# Mutations in a nanobody directed at the paired amphipathic helix protein SIN3

The nanobody covered a glutamate-bearing helix and its neighboring surface on the paired amphipathic helix protein SIN3 from Ceratobasidium sp. AG-Ba. All structures and binding outcomes described here came from computational prediction, and none was measured experimentally.

Target sequence: MVAYTSDPAQMSILGVNDALNYLELIRSTYSDQPQKYNEFLAVMRDFKQHSASAVQSAARVADLFSDKPELVEGFNAFLPPGYRIQIGQEGNMVVITPNSV

Starting nanobody: QVQLVESGGGSVQAGGSLRLSCAASGTTSSILTMGWFRQAPGKEREGVAALITYIGSTYYADSVKGRFTVSLDNAKNTVYLQMNSLKPEDTALYYCAARSRSGRGFLRPEDYDYWGQGTQVTVSA

Here is the predicted structure of the unmutated complex.
């Protein structure tokens, strides 16, 4: 059975300080694996430059942070409306798009 | 060092409502996620709802989705569980829990570090 988030946080809700705090949470969470932080920055660069779609970026983040669901939920706040990484009760992750409903 | 104290339990008829409170104290700024769990007699403790404090995202077990709402009052360091349309099967000892590090899921009791004493909810048919 999959637990659903009912609170779709949007990019416009988070300010610059919230984004910086999220990046610091990632960096500190993986302080013993700094490559995780660096890979996340690459994901964001590719998404911002339109080299990767929202779906591709979400899939990379779900894989990258598969053991840290709170970080995955933080990323959901930056996804466009209708896109979500859904996290099940057992930690499984599924990318939701407007077309997958 | 986090201490959690639940309140608001009691007896109610089916279809009624109760609001549980969980006051957190100690190093509350370190709390990443707050959760509500329940255990009925003869059953394993199961996750009910959870809230990630820094972003406000919420999770619910399917059995309570649409009836229960978890919320946070940052000023009071208190998380609430609003329980509406209560059913006899909701009868259980309800626990507040917190964790300061990410776990594998939000409704897994084994992923939580701090626990309250529990508050009894009894729903009569």
């Amino acid at each position: 059975m999959v637990a659903y988030t009912s609170d779709p946080a949007q990019m416009s809700i988070l300010g610059v300080n919230d984004a910086l705090n999220y990046l610091e949470l990632i960096r500190s969470t993986y302080s013993d694996q700094p490559q995780k932080y660096n890979e996340f920055l690459a994901v964001m660069r590719d998404f911002k430059q339109h080299s990767a779609s929202a779906v591709q970026s979400a899939a990379r983040v779900a894989d990258l942070f598969s053991d840290k669901p709170e970080l995955v939920e933080g990323f959901n706040a930056f996804l466009p409306p209708g896109y979500r990484i859904q996290i099940g009760q057992e930690g499984n992750m599924v990318v939701i798009t407007p077309n997958s409903v | 060092q986090v201490q959690l104290v639940e309140s608001g339990g009691g007896s109610v008829q089916a279809g009624g409502s109760l609001r549980l409170s969980c006051a957190a104290s100690g190093t509350t700024s370190s709390i990443l996620t707050m959760g509500w769990f329940r255990q009925a007699p003869g059953k394993e403790r199961e996750g009910v709802a959870a809230l990630i404090t820094y972003i406000g995202s919420t999770y619910y077990a399917d059995s309570v989705k649409g009836r229960f709402t978890v919320s946070l009052d940052n000023a009071k360091n208190t998380v609430y569980l609003q329980m509406n349309s209560l059913k006899p099967e909701d009868t259980a000892l309800y626990y507040c829990a917190a964790r300061s590090r990410s776990g594998r899921g939000f409704l897994r009791p084994e992923d939580y570090d701090y626990w309250g004493q529990g508050t009894q909810v009894t729903v009569s048919a």

Residues are numbered sequentially along each chain, without an antibody numbering scheme. Initially, target Glu70 received hydrogen bonds from binder Thr33 and Ser102 and formed a salt bridge with binder Arg99. Target Glu73 accepted hydrogen bonds from binder Ser57 and Tyr59, while binder Tyr54 lay against target Tyr22, Leu25 and Gly74. Each mutant was made from the best design so far and compared with it. All mutations were in the binder.

## Asparagine in place of Gly103 and tyrosine in place of Phe106

This mutant was predicted to bind far worse and was dropped. In CDR3, Gly103 had only grazed the target, whereas Phe106 had rested on target Pro69, Glu70, Glu73 and Ile87. No reliable pose emerged afterward. The added hydroxyl or the loss of glycine's flexibility may have disturbed the loop.

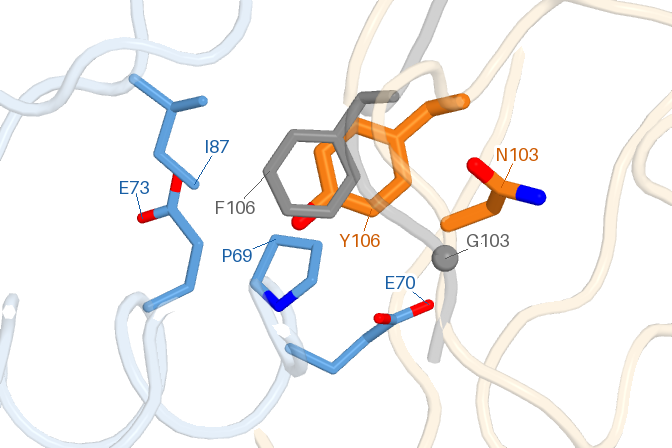
Tyrosine in place of Phe106 and asparagine in place of Gly103 near target Pro69, Glu70, Glu73 and Ile87, with old side chains gray, new ones orange and target residues blue. The close-ups each come from a single predicted structure, whose polar contacts are dashed; some don't hold up in repeat predictions, and the text doesn't count them.

## Prolines in place of Thr33, Ile55 and Ser57

The predicted effect was strongly negative, and the prolines were discarded. Thr33 in CDR1 and Ser57 in CDR2 had hydrogen-bonded to target Glu70 and Glu73, respectively, and Ile55 had covered target Gly74 and Ala77. Proline donates no hydrogen bond and constrains the backbone, which could explain why the mutant could not be placed with confidence.

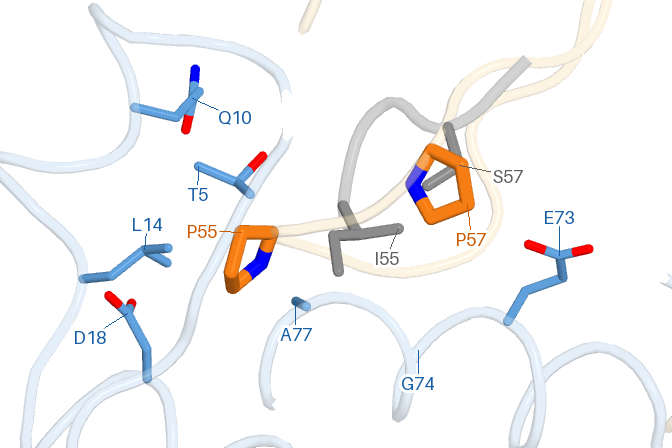
Prolines in place of Ile55 and Ser57, with target Glu73, Gly74 and Ala77.

## Methionine in place of Phe106 and isoleucine in place of Leu107

This mutant outperformed the starting design in silico, and both mutations were kept. Of the phenylalanine's contacts, Met106 retained only target Pro69, and neither residue at position 107 touched the target consistently. The smaller footprint did not explain the gain, although a flexible methionine might have let CDR3 settle more easily.

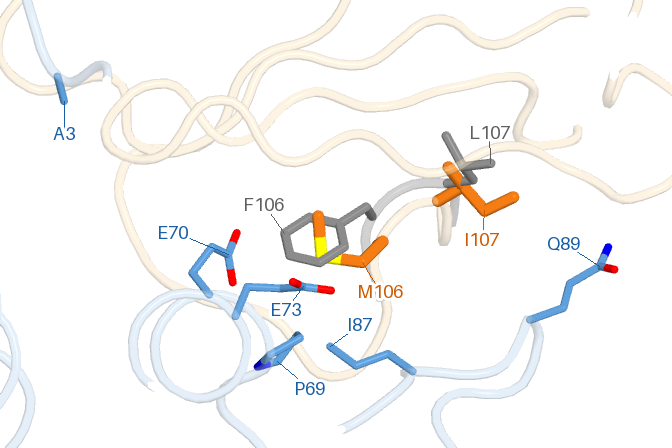
Methionine in place of Phe106 and isoleucine in place of Leu107, with target Pro69, Ile87 and Gln89.

## Leucine in place of Thr33 and leucine in place of Ile107

Predicted binding was essentially unchanged, so neither mutation was adopted. Leu33 merely brushed target Glu70, and binder Ser102 also lost its hydrogen bond to that residue. However, Leu107 reached target Gln89, Ser102 bonded to target Asp67, and the backbone of binder Ser100 and Arg101 bonded to target Lys68. These gains may have offset the losses.

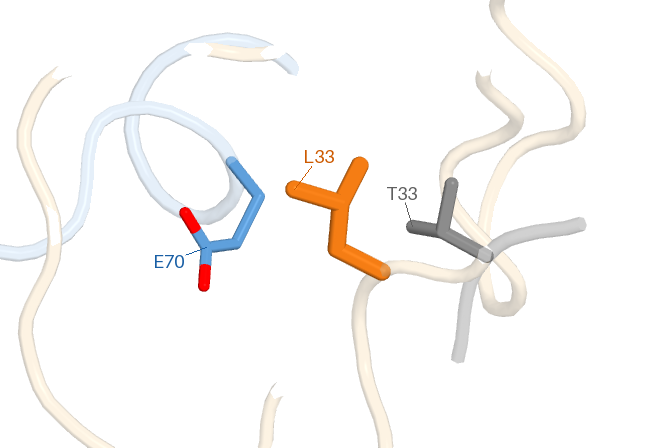
Leucine in place of Thr33, beside target Glu70.

## Lysine in place of Arg101 and lysine in place of Gly105

The pair was predicted to strengthen binding and was carried forward. Arg101 had scarcely reached target Glu70, and Lys101 made no lasting contact. Lys105, replacing a glycine that had skimmed target Pro69, lay against target Glu90 and formed a salt bridge with it. Binder Ser102 also packed against target Glu70. The new charge pair was a plausible cause, though it was not tested alone.

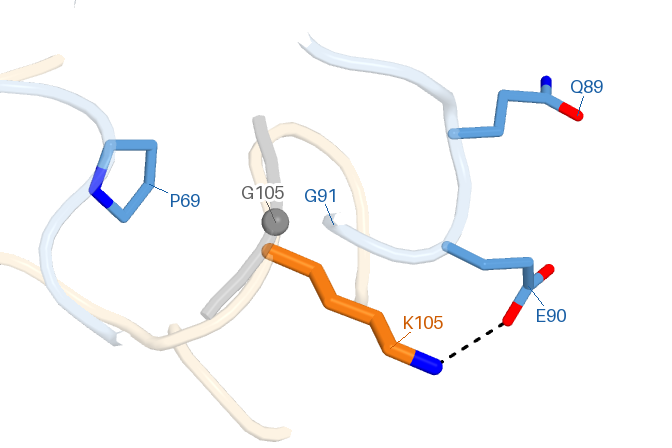
Lysine in place of Gly105, with target Pro69, Gln89, Glu90 and Gly91.

## Threonine in place of Ser57 and lysine in place of Arg99

This mutant underperformed in silico and was set aside. Thr57 still touched target Glu73 but lacked the serine's hydrogen bond, while Lys99 in CDR3 preserved the salt bridge to target Glu70. Binder Ile55 and Met106 gained packing on those glutamates, and Ile107 lost a contact with target Gln89. The missing hydrogen bond may have mattered, since threonine's methyl group can restrict where its hydroxyl points.

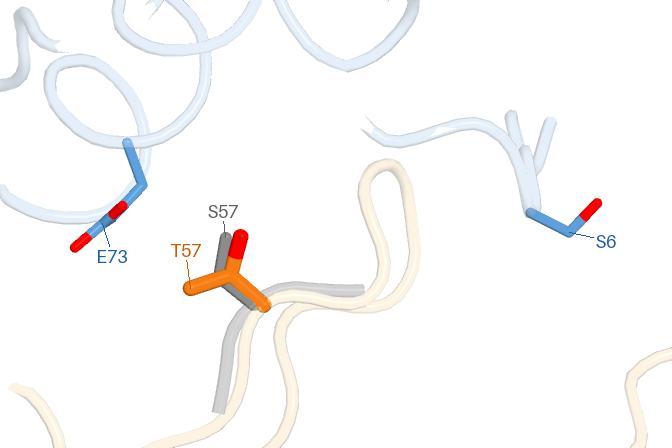
Threonine in place of Ser57, with target Ser6 and Glu73.

## Threonine in place of Ser57, lysine in place of Arg99 and glycine in place of Lys105

Binding was predicted to be worse, and the mutant was not retained. Thr57 again made no hydrogen bond to target Glu73, and Lys99 stayed paired with target Glu70. Gly105 gave up the salt bridge to target Glu90 and only skimmed target Pro69. Extra packing by binder Ile55 and Met106 apparently did not compensate.

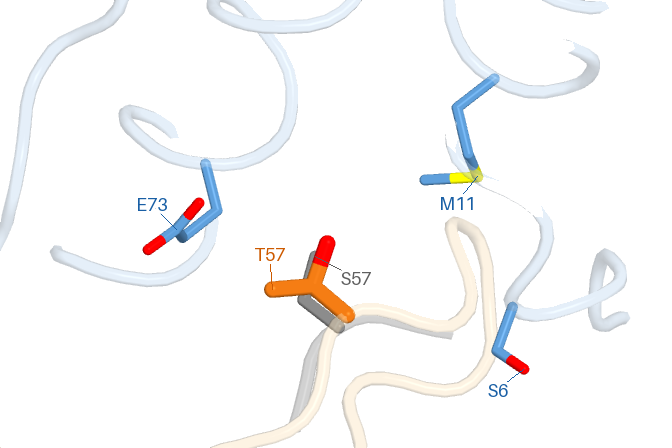
Threonine in place of Ser57, with target Ser6, Met11 and Glu73.

## Threonine in place of Ser57 and glycine in place of Lys105

The predicted effect was negative, leaving the best design so far unchanged. The hydrogen bond to target Glu73 and the salt bridge to target Glu90 both disappeared, as did the packing of binder Ser102 on target Glu70. Because Arg99 was still present, this decline did not depend on lysine at that position.

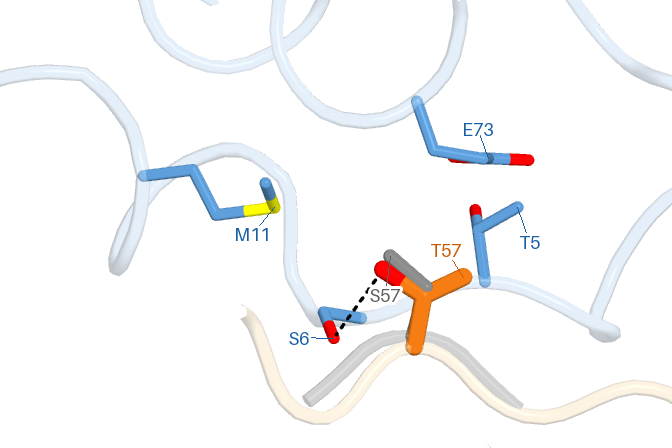
Threonine in place of Ser57, with target Thr5, Ser6, Met11 and Glu73.

## Threonine in place of Ser57 and glycine in place of Ser102

These mutations were predicted to weaken binding and were rejected. Ser102 had touched target Lys68 and hydrogen-bonded to target Glu70, whereas glycine made only glancing contacts. With Thr57 also lacking the bond to target Glu73, each glutamate lost a donor. New packing by binder Thr33 and Tyr54 on target Glu70 seemed insufficient to make up for this.

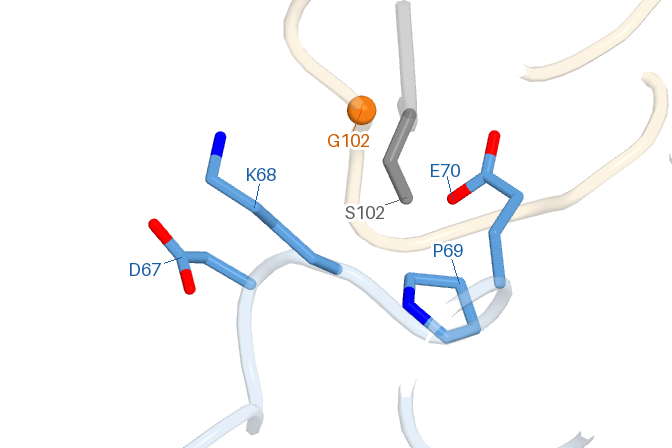
Glycine in place of Ser102, with target Asp67, Lys68, Pro69 and Glu70.

## Lysine in place of Arg99, glycine in place of Ser102 and serine in place of Asp111

This mutant was predicted to bind better and became the best design so far. Lys99 maintained the salt bridge to target Glu70, Gly102 gave up the serine's hydrogen bond, and position 111 had no stable target contact before or after. The pose shifted: binder Tyr54 gained packing on target Glu70 and a hydrogen bond to the backbone of target Leu71, while Ile55 replaced Ser57 in packing on target Glu73.

Lys99 and Gly102 had previously appeared only alongside Thr57. Removing the negative charge of Asp111 may also have suited this acidic surface, but no mutant isolated that effect.

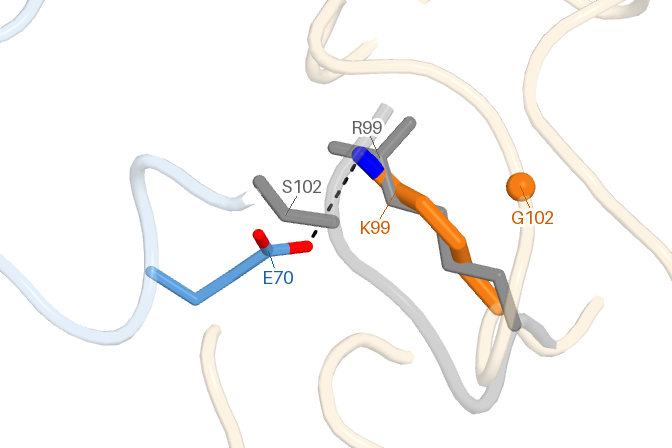
Glycine in place of Ser102 and lysine in place of Arg99 near target Glu70, with the old binder superimposed on the new pose.

## Isoleucine in place of Leu32 and leucine in place of Ile52

The mutant underperformed by a wide margin in silico and was abandoned. Leu32 in CDR1 had packed against target Glu70, and Ile52 in CDR2 against both Glu70 and Glu73. The mutations changed only side-chain branching, yet no dependable pose was found, suggesting that shape mattered at one or both positions.

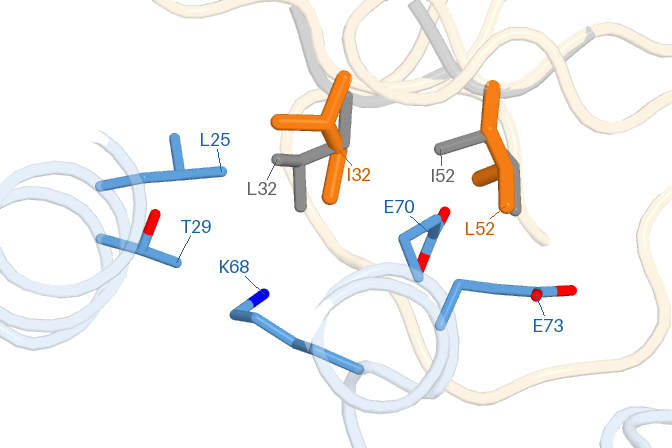
Isoleucine in place of Leu32 and leucine in place of Ile52, superimposed on the earlier pose, with target Leu25, Glu70 and Glu73.

## Asparagine in place of Thr33 and asparagine in place of Lys105

Predicted binding was much weaker, and neither asparagine was kept. Thr33 had hydrogen-bonded to target Glu70 and Lys105 had paired with target Glu90, but the mutant's placement was uncertain. Asparagine could not supply lysine's charge and may have fitted poorly at position 33.

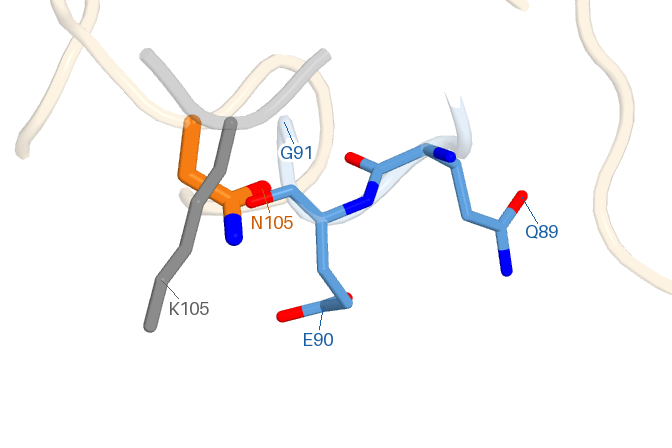
Asparagine in place of Lys105, superimposed on the earlier pose, with target Gln89, Glu90 and Gly91.

## Histidine in place of Thr33, glutamine in place of Gly102 and arginine in place of Lys105

The predicted effect was large and negative, so this mutant was discarded. It yielded no trustworthy pose, although arginine could in principle have preserved the salt bridge to target Glu90. Larger side chains at position 33, beside target Glu70, and position 102, near target Lys68, may have crowded the interface.

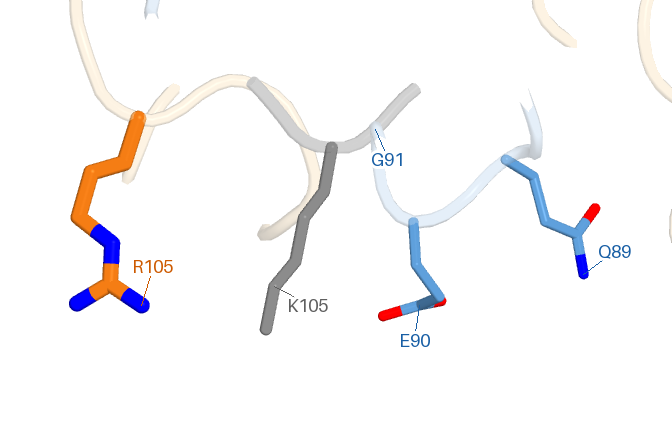
Arginine in place of Lys105, superimposed on the earlier pose, with target Gln89, Glu90 and Gly91.

## Valine in place of Ile55 and tyrosine in place of Ser57

This pair was predicted to weaken binding sharply and was not pursued. Ile55 had leaned on target Glu73 and Ser57 had hydrogen-bonded to it. Valine offers less packing surface and tyrosine holds its hydroxyl much farther out, so either might account for the absence of a credible pose.

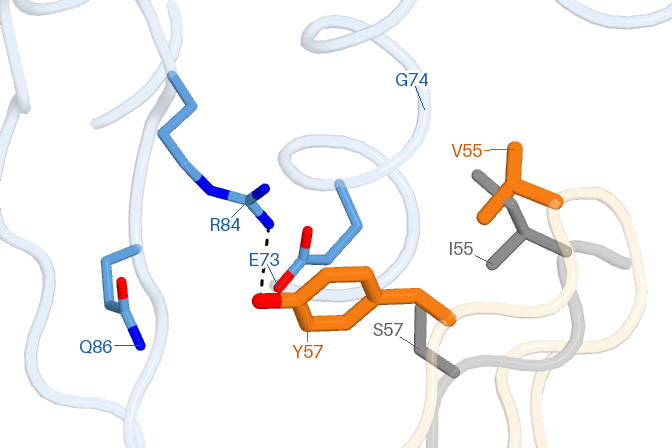
Valine in place of Ile55 and tyrosine in place of Ser57, with target Glu73, Gly74, Arg84 and Gln86.

## Glutamate in place of Tyr54 and methionine in place of Ile55

In silico, this mutant underperformed severely and was dropped. Tyr54 had packed against target Tyr22 and Leu25 and hydrogen-bonded to the backbone of target Glu70, Leu71 and Gly74, while Ile55 had touched target Glu73. No convincing pose remained. Glutamate probably suited this partly hydrophobic, acid-flanked site poorly, though methionine may have contributed.

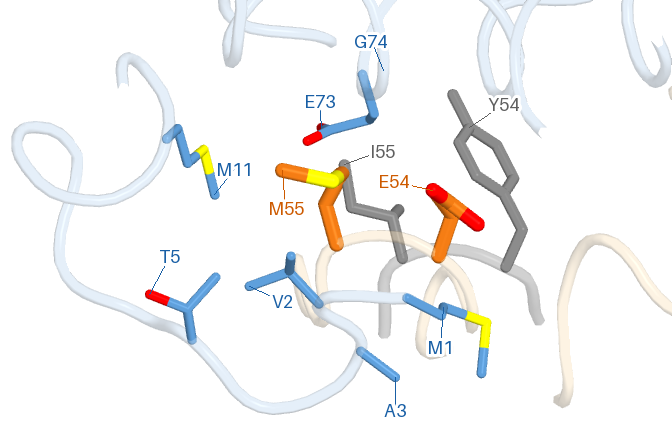
Glutamate in place of Tyr54 and methionine in place of Ile55, with target Met11, Glu73 and Gly74.

## Threonine in place of Ser57 and glycine in place of Lys105

On this background, the pair was predicted to strengthen binding, and both mutations were kept. Thr57 traded the hydrogen bond to target Glu73 for packing, and Gly105 surrendered the salt bridge to target Glu90. Binder Tyr59 lost its bond to target Glu73 but packed on target Ile87, and binder Arg104 gained contact with target Asp67. The same pair had underperformed before Lys99, Gly102 and Ser111 were adopted, suggesting that the shifted pose had changed what these positions needed.

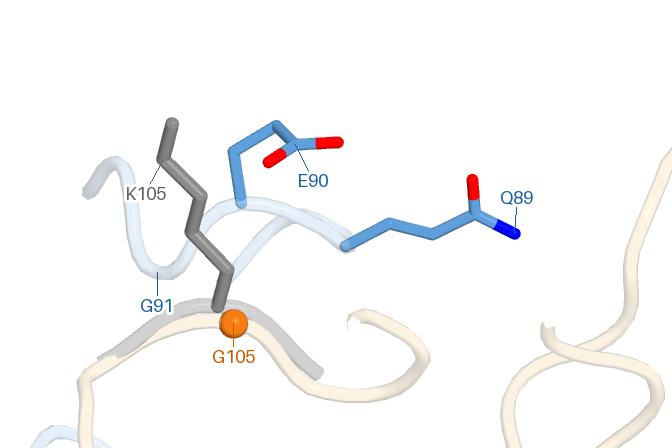
Glycine in place of Lys105, with target Gln89, Glu90 and Gly91.

## Overall design and target preferences

The best design overall carried Thr57, Lys99, Lys101, Gly102, Met106, Ile107 and Ser111. It was predicted to bind far better than the starting nanobody, with a confidently modelled interface.

Final nanobody: QVQLVESGGGSVQAGGSLRLSCAASGTTSSILTMGWFRQAPGKEREGVAALITYIGTTYYADSVKGRFTVSLDNAKNTVYLQMNSLKPEDTALYYCAAKSKGGRGMIRPESYDYWGQGTQVTVSA

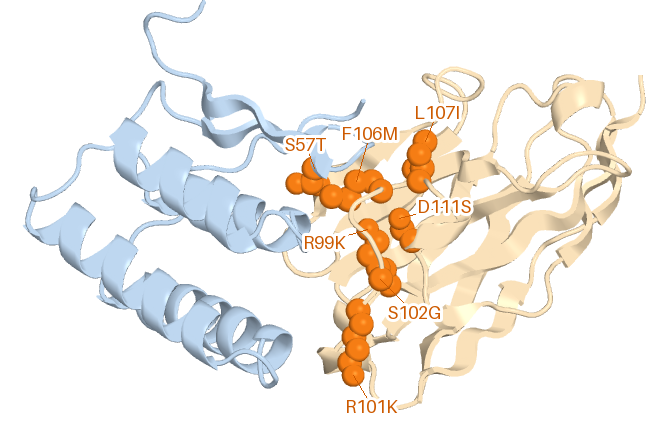
The final complex, with the target pale blue, the binder pale orange and side chains that differ from the start as orange spheres.

The predictions favored surrounding target Glu70 with a positive charge at binder position 99, a small hydrogen-bond donor at 33, and the hydrophobic shapes of Leu32 and Ile52. They also favored an aromatic ring with a hydroxyl at 54, where tyrosine both packed on target Tyr22 and Leu25 and bonded to the helix backbone. Binder Ile55 and Thr57 covered target Glu73.

Along target residues 87 to 91, the favored design used packing from binder Tyr59, Met106 and Ile107, with hydrogen bonds to the target backbone from Tyr59, Arg104 and Met106. Binder Arg108 supplied the positive partner for target Glu90, and glycine sufficed at 102 and 105.

The predictions disfavored mutants with prolines in CDR1 and CDR2, asparagine or histidine at 33, altered branching at 32 and 52, an acid at 54, or tyrosine at 57 or 106. Each of these was tested alongside other mutations, so the warnings apply most firmly to those combinations.